Side-chain recognition between a minibinder and a Nocardia DUF397 protein

The target was a DUF397 domain-containing protein from Nocardia, or possibly one domain of it: MSEAQISGETSWFKSSFSRDAATCVEVRFTRTTVLIRDSKYFHNPANPPAAQPIITIPIESWTRFLDLVLGQDVSAPGLPAVRVHPDGGATLTAENGTALTYTPAEWVAYTSGVRVGEFAAA

The starting design was an 89-residue minibinder: HNHAEEAAQEAADRAFDKKLDKIINIFVNIYEILMAMLDNIGDKKSLLYRIIKRMAEIVAKILRRLFLFRRRPREAQEERQAQYQQQQQ

Folding the sequences together gives this model.
């Protein structure tokens, strides 16, 4: 009998360019999806853990989403919209309305990691 | 006692991963310095800009390999699997 391990799955991780573990873009790979969350959510103790906003992207669409993040492709149905703010922060908005807003520092750390392949799908 | 051998191997794997993370952080710092230098060069067509951009591209390729290596299956598991195959008699 073999124990099958699902290739490419991770725990939640952040960019190696992040200087602050408490304020960052966090990403997690599952077998079929990629999850995105905001580590700042728990800074407000009134935020219930079960209600944390999480954006879900099918694993087969992840590379196209990364190209969108880097400005190398255009938005497509099923991908979150990326709006970069004048200050350099960004808001991700999924089609179901789930939104995650990041500061300039968080967004720069994330995009720097994307640029060097840290968030590539296995 | 099999549990003691597994715990020792897991500790060695964690120690190696810490060394790998330190190496990654060194290249991350180098990359950040190179990108900051590029931000301070106004003429993006200059030879200096092109050289530093090429250096940053090389560091980025190194980082990609290090990130892939960090996600690899652990070598101790592969060595144990090979030993089990050899011990099947």
């Amino acid at each position: 009998m073999s124990e099958a391990q699902i290739s490419g799955e991770t725990s939640w991780f952040k960019s190696s360019f992040s200087r602050d573990a408490a304020t960052c873009v966090e990403v997690r790979f599952t077998r079929t999806t990629v999850l995105i969350r905001d580590s700042k959510y728990f800074h407000n103790p009134a935020n219930p853990p079960a209600a944390q906003p999480i954006i879900t992207i099918p694993i087969e669409s992840w590379t196209r989403f990364l190209d969108l993040v880097l400005g190398q492709d255009v938005s497509a149905p099923g991908l979150p919209a990326v709006r970069v703010h004048p200050d350099g922060g960004a808001t991700l908005t999924a089609e179901n309305g789930t939104a995650l807003t990041y500061t300039p520092a968080e967004w720069v750390a994330y995009t720097s990691g994307v640029r060097v392949g840290e968030f590539a799908a296995a | 006692h099999n549990h003691a051998e597994e715990a020792a191997q897991e500790a060695a794997d964690r120690a190696f991963d810490k060394k790998l993370d330190k190496i990654i952080n060194i290249f991350v710092n180098i990359y950040e310095i190179l990108m900051a230098m590029l931000d301070n060069i106004g003429d993006k067509k200059s030879l200096l800009y092109r050289i530093i951009k090429r250096m940053a591209e090389i560091v980025a390729k190194i980082l990609r390999r290090l990130f892939l290596f960090r996600r690899r299956p652990r070598e101790a598991q592969e060595e144990r699997q090979a030993q089990y195959q050899q011990q099947q008699q």

The site brought together the target's S16, F17 and R19 with its V116, G117 and E118. From the binder's first helix, V28, Y31 and E32 gathered around target F17, and E32 also formed a salt bridge with target R19. From the second helix, A60, R64, F67 and R70 lay along target residues 116 to 118. Nothing was measured in a laboratory; structures and outcomes alike came from computer prediction. Each design was compared with the best one so far, called the parent.

1. I24P/V28I altered the first helix, where I24 grazed target S16 and V28 rested on target S16 and F17. Predicted affinity was far lower, and no reliable binding arrangement emerged. Proline lacks the backbone NH that a helix needs and may have distorted it, although the larger isoleucine could also have contributed.

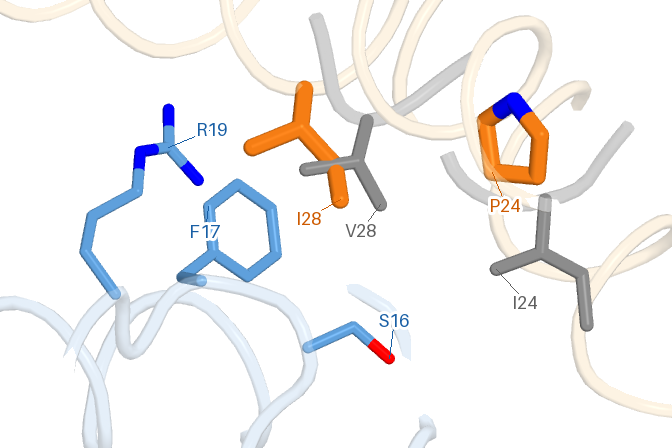
I24P/V28I near target S16, F17 and R19, with old side chains in gray, new ones in orange and target residues in blue. Only one of the repeated predictions is pictured each time, with dashes for its possible hydrogen bonds; the text goes by what most predictions agree on, which may be fewer bonds.

2. I26T/N29D replaced two first-helix residues that had no lasting contact with the target. The pair was predicted to be advantageous, and this design became the parent. T26 stayed out of contact, while D29 formed a salt bridge with target R19, a plausible source of the gain. The binder also shifted: L63 reached target F17, and F67 and R71 reached target F13, while F67 left target V116 and R70 lost its salt bridge to target E118.

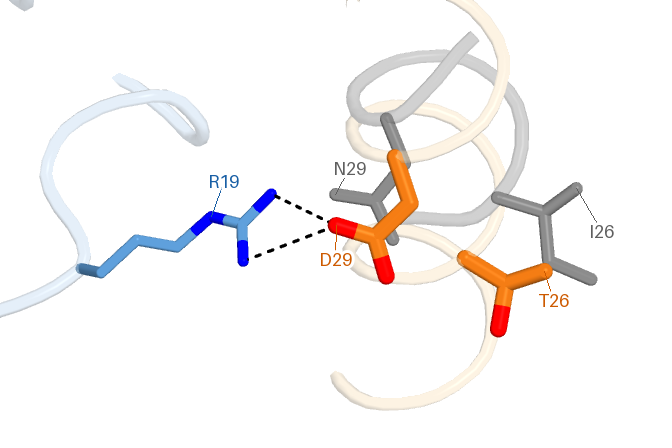
I26T/N29D, shown with target R19.

3. E32L/I51R/F67H involved both helices. E32 had touched target F17 and paired with R19, I51 lay outside the interface, and F67 had leaned on target F13, S16 and E118. The design outperformed the parent in silico and took its place. L32 kept the F17 contact, offering a nonpolar partner to the aromatic ring, and R51 remained away from the target. H67 still met F13 and E118 but added hydrogen bonds to S16 and the E118 backbone, while binder R64 gained one to the backbone of target G117. A ring able to hydrogen-bond may suit this partly polar patch, though no replacement was tested alone.

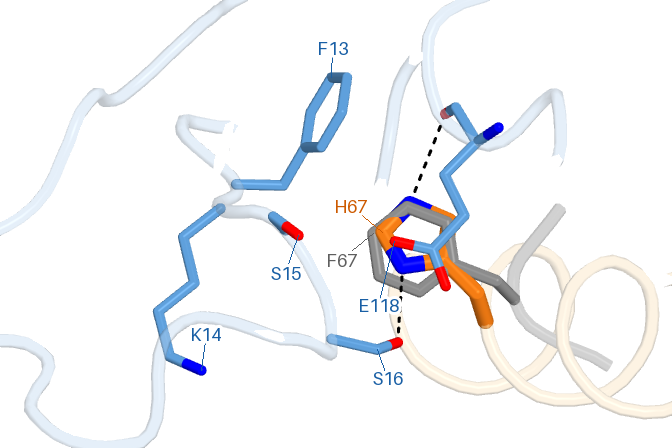
F67H among target F13, K14, S15, S16 and E118.

4. L63F/R64N/R71D changed the second helix, where L63 touched target F17, R64 bonded to the target's G117 backbone, and R71 met target F13 and the E118 backbone. The set was predicted to be severely damaging, and the binder could not be placed with confidence. Asparagine and aspartate were probably too short to stand in for arginine, and D71 may have been repelled by target E118.

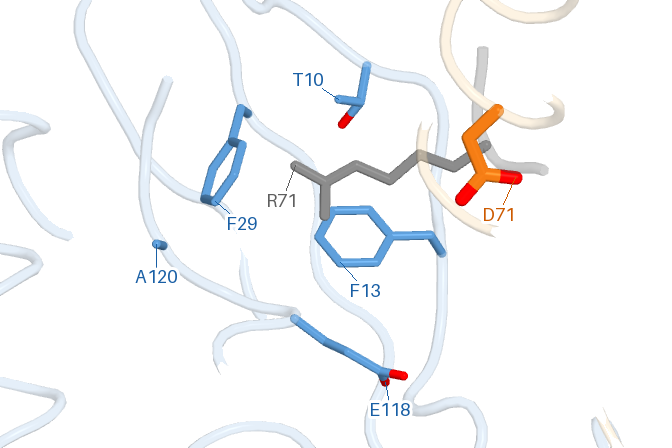
R71D laid onto the parent's pose, with target T10, F13, F29, E118 and A120.

5. N25E/R64T/H67R/R71Y replaced N25, which brushed target S16 and R19, and three second-helix residues that hydrogen-bonded to the target backbone at G117 or E118. Predicted affinity fell sharply. No dependable complex remained to inspect, but disturbing those backbone bonds together was a likely cause, since they depend on side-chain length and geometry.

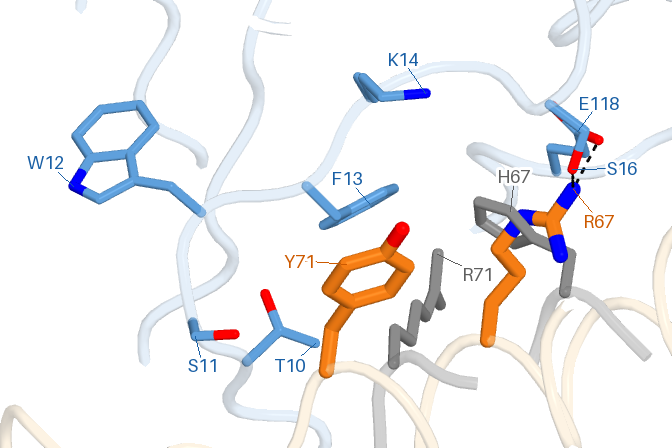
H67R/R71Y beside target residues including F13, S16 and E118.

6. E10I/K18E/P73K/Q85A changed two positions in each helix, none in steady contact with the target. Predicted affinity was higher, and all four replacements passed into the new parent. The new residues also stayed off the target; elsewhere, binder E78 gained a hydrogen bond to target S11 and binder H67 lost its bond to target S16. These contacts did not clearly explain the gain, although removing a proline may have steadied the second helix.

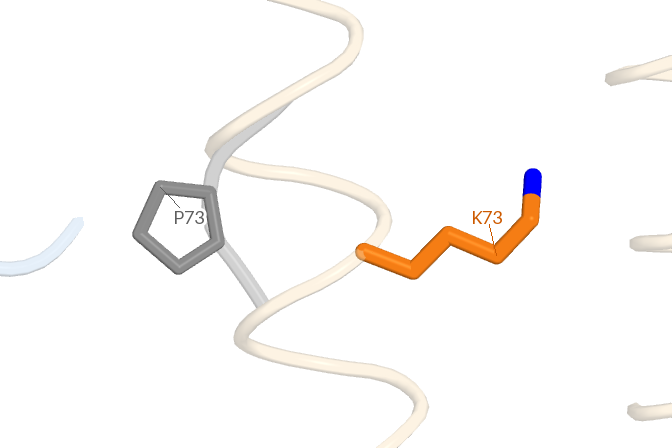
P73K, with the old binder laid onto the new pose and no target residue near enough to draw.

7. N25R/V28I enlarged two first-helix residues, N25 against target R19 and V28 against target S16 and F17. The design underperformed the parent in silico by a wide margin. I28 kept the valine's partners and R25 bonded to the S16 backbone, but binder D29 lost its salt bridge to R19 and binder L63 lost touch with F17. A positive charge beside R19, extra bulk at position 28, or both may have been responsible.

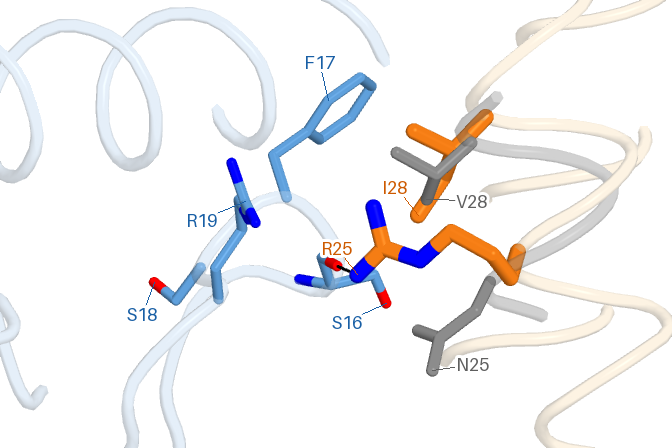
N25R/V28I facing target S16, F17, S18 and R19.

8. L32E/H67F/K73P restored three starting residues. L32 had touched target F17, H67 had engaged target F13 and E118, and K73 had no steady partner. The reversal was expected to hurt binding badly. E32 regained its salt bridge with target R19, but the binder shifted, F67 could not bond to the E118 backbone, and binder E75 lost its hold on target T10 and S11. The recovered salt bridge apparently did not offset the other changes, which may have included a proline-induced bend near E75.

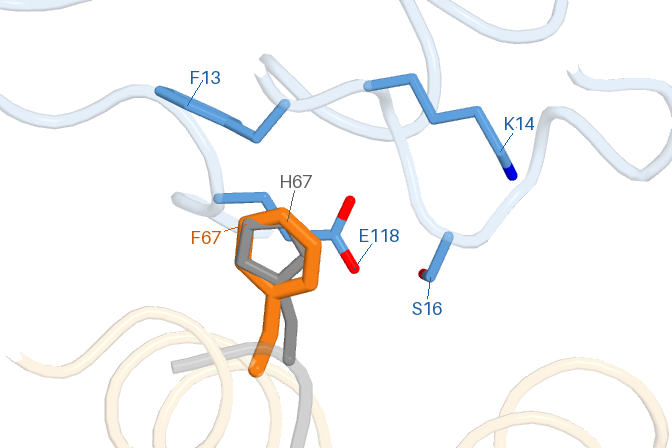
H67F with target F13, K14, S16 and E118.

9. V28R/A60G/R71D affected V28, which sat on target S16 and F17, A60 on target V116, and R71 on target F13. Predicted affinity was much lower, with no credible placement of the binder. Each replacement had a possible cost: arginine put bulk and charge at a compact nonpolar contact, glycine removed a methyl group and favors helices poorly, and aspartate lacked arginine's long reach.

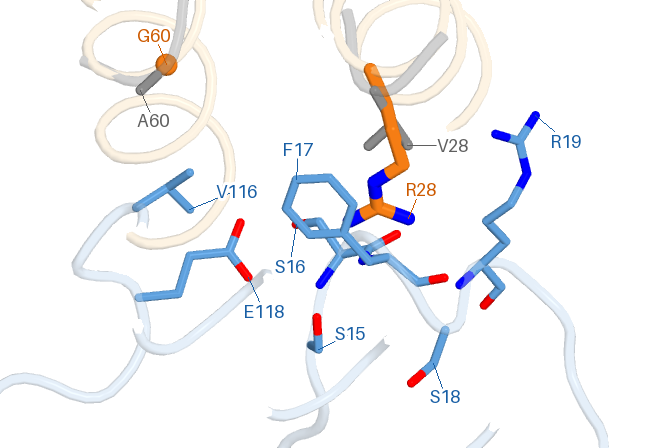
V28R/A60G laid onto the parent's pose, with target residues including S16, F17, R19 and V116.

10. N25E/A60F/H67T replaced the binder's partners for target R19, for V116, and for F13 and E118, respectively. The combination was predicted to be highly damaging and gave no well-defined complex. Phenylalanine may not have fitted where alanine approached V116, and threonine probably could not span the contacts of the histidine ring.

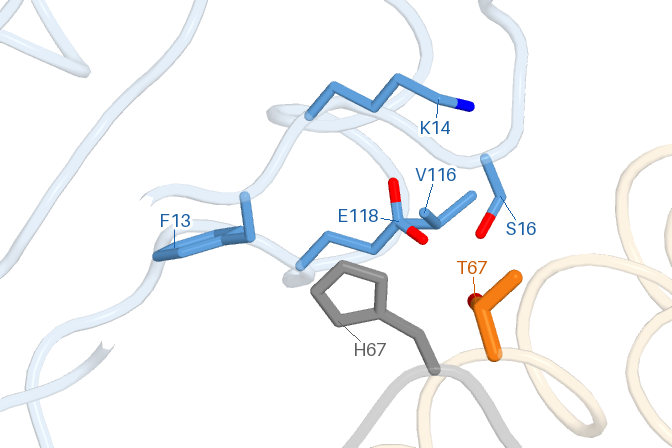
H67T beside target F13, K14, S16, V116 and E118.

11. V28L/Y31W/E75A/Q86A enlarged two residues bordering target F17, of which V28 also touched target S16 and Y31 target V116. It also trimmed E75, which met target T10 and S11, and the noncontacting Q86. Predicted affinity was lower. L28 and W31 kept the old partners, and L28 also reached target R19, but A75 made no contact, and binder N25 and L63 parted from R19 and F17. The larger side chains may have crowded their neighbors, or the loss at position 75 may have mattered.

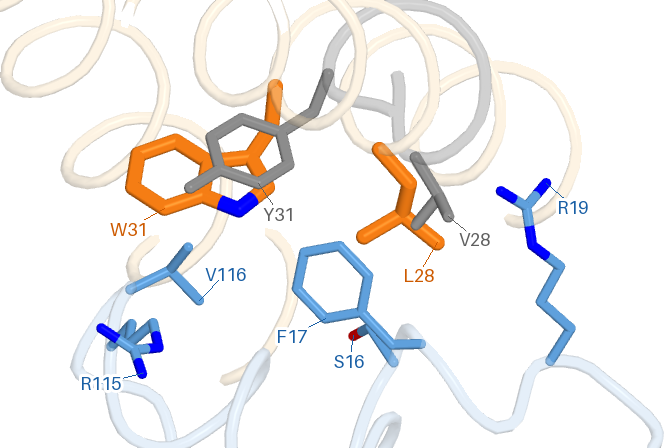
V28L/Y31W with target S16, F17, R19, R115 and V116.

12. I24F/R71A/A82V/Q86N changed I24, at the fringe of target S16, R71, which lay against target F13, and two second-helix residues outside the interface. In silico it underperformed severely, and its position on the target was uncertain. Likely explanations were that alanine could not reach F13 or that the ring at position 24 did not fit.

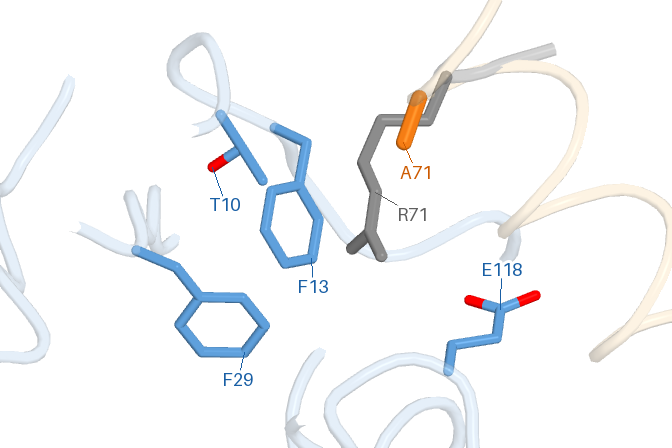
R71A laid onto the parent's pose, with target T10, F13, F29 and E118.

13. V28S/L32F/A82E replaced two aliphatic partners of target F17, along with A82, which had no steady contact. These replacements were expected to hurt binding. Both S28 and F32 still touched F17; S28 bonded to the target's S16 backbone, F32 reached target S112, and binder N25 gained a hydrogen bond to target R19. The added contacts did not account for the decline, but serine may have covered F17 less well than valine.

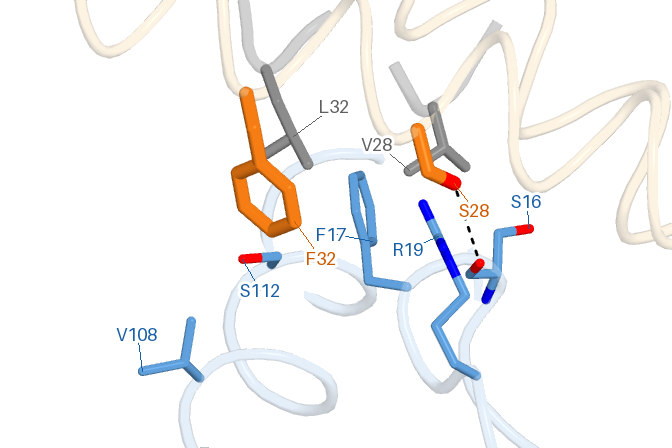
V28S/L32F near target S16, F17, R19, V108 and S112.

14. A56S/A76E made two second-helix alanines polar, neither having been in lasting contact with the target. The pair was predicted to be tolerated, with about the same result as the parent, which was retained. S56 and E76 found no partners either, consistent with positions that contribute little to recognition.

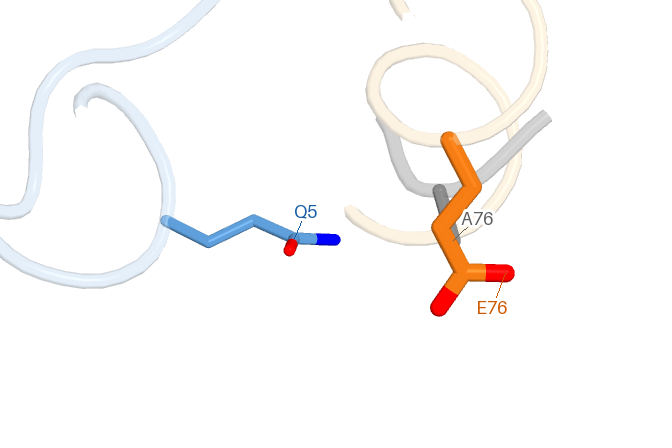
A76E, shown with target Q5.

15. I24F/Y31E/E78H altered I24, which skimmed target S16, Y31, which spanned target F17 and V116, and E78, which bonded to target S11. Predicted affinity dropped steeply, and no trustworthy arrangement was found. Exchanging an aromatic ring for a carboxylate between two nonpolar target residues was a likely liability, though the other replacements could have shared the blame.

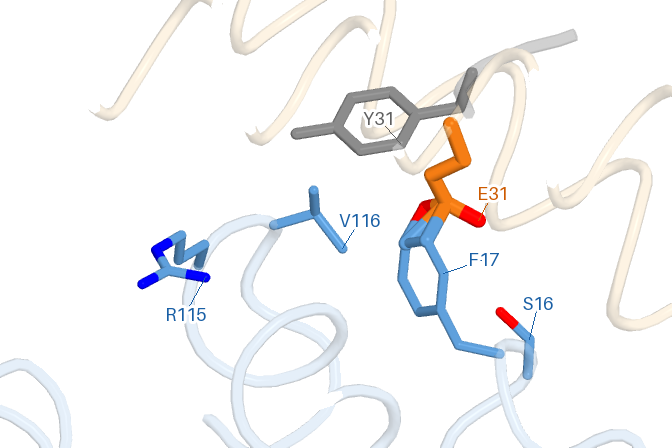
Y31E among target S16, F17, R115 and V116.

16. Y31L/R64H replaced the binder's ring against target F17 and V116 and its hydrogen-bond donor to the target's G117 backbone. The pair was predicted to be very damaging, leaving the binding mode unresolved. Leucine is nonpolar and histidine can donate a hydrogen bond, so the shorter reach of one or both may have been the problem.

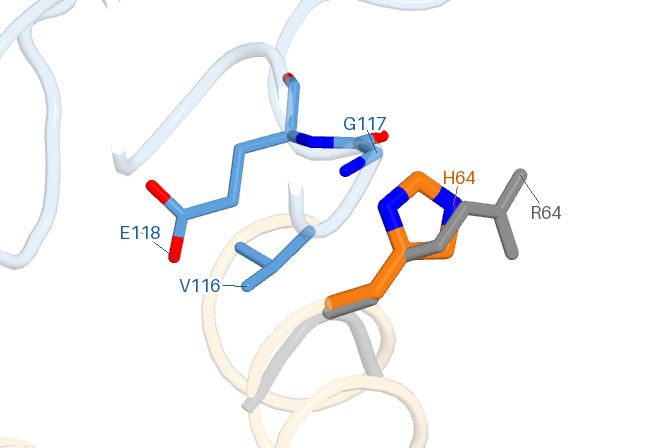
R64H laid onto the parent's pose, with target V116, G117 and E118.

17. L32M/H67F/E75Q/E78Q changed L32 at target F17, H67 at target F13 and E118, and two glutamates that bonded to target S11. The design underperformed the parent in silico. M32 kept the F17 contact, but the binder shifted. F67 lay on target S16, V116 and E118 without the backbone bond, Q75 bonded to the backbone of target E9, and Q78 only grazed the target. Binder R70 gained a salt bridge with E118, while binder L63 and R71 left F17 and F13. As in design 8, losing the histidine may have loosened the seating of the second helix.

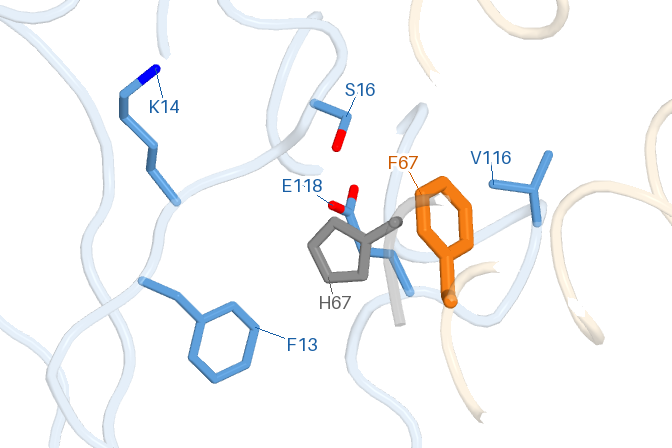
H67F beside target F13, K14, S16, V116 and E118.

The best design overall was design 6, which carried E10I/K18E/I26T/N29D/E32L/I51R/F67H/P73K/Q85A. Its interface was modelled with confidence, and its predicted affinity was far higher than that of the starting design.

Its sequence was: HNHAEEAAQIAADRAFDEKLDKIINTFVDIYLILMAMLDNIGDKKSLLYRRIKRMAEIVAKILRRLHLFRRRKREAQEERQAQYAQQQQ

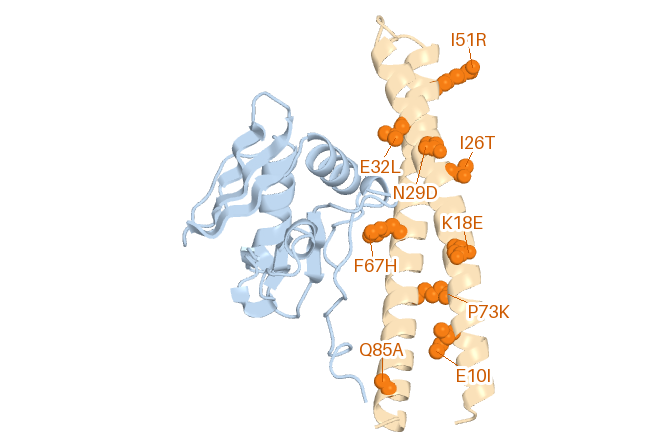
The whole final complex, with the target in pale blue, the binder in pale orange and side chains that differ from the start as orange spheres.

The predictions favored a binder that surrounded target F17 and V116 with nonpolar side chains of fitting size: a compact valine at 28, an aromatic tyrosine at 31, leucines at 32 and 63, and a small alanine at 60. Beside this core, they favored an acidic residue at binder position 29 to pair with target R19, with binder N25 alongside. On the second helix, the preferred arrangement had R64 and H67 hydrogen-bonding to the target backbone at G117 and E118, and H67 and the long R71 covering target F13. Binder R70 bonded to target S16, and binder E75 and E78 extended the interface to target S11.

The predictions disfavored designs that changed the size of binder residues 28, 31 or 60, put charge at 28 or 31, shortened R64 or R71, gave up H67, or placed proline in a helix. An added salt bridge or hydrogen bond did not by itself signal improvement, whereas polar replacements at the noncontacting positions 56 and 76 were predicted to be tolerated. Because every design combined several replacements, the preference at any single position remained an inference.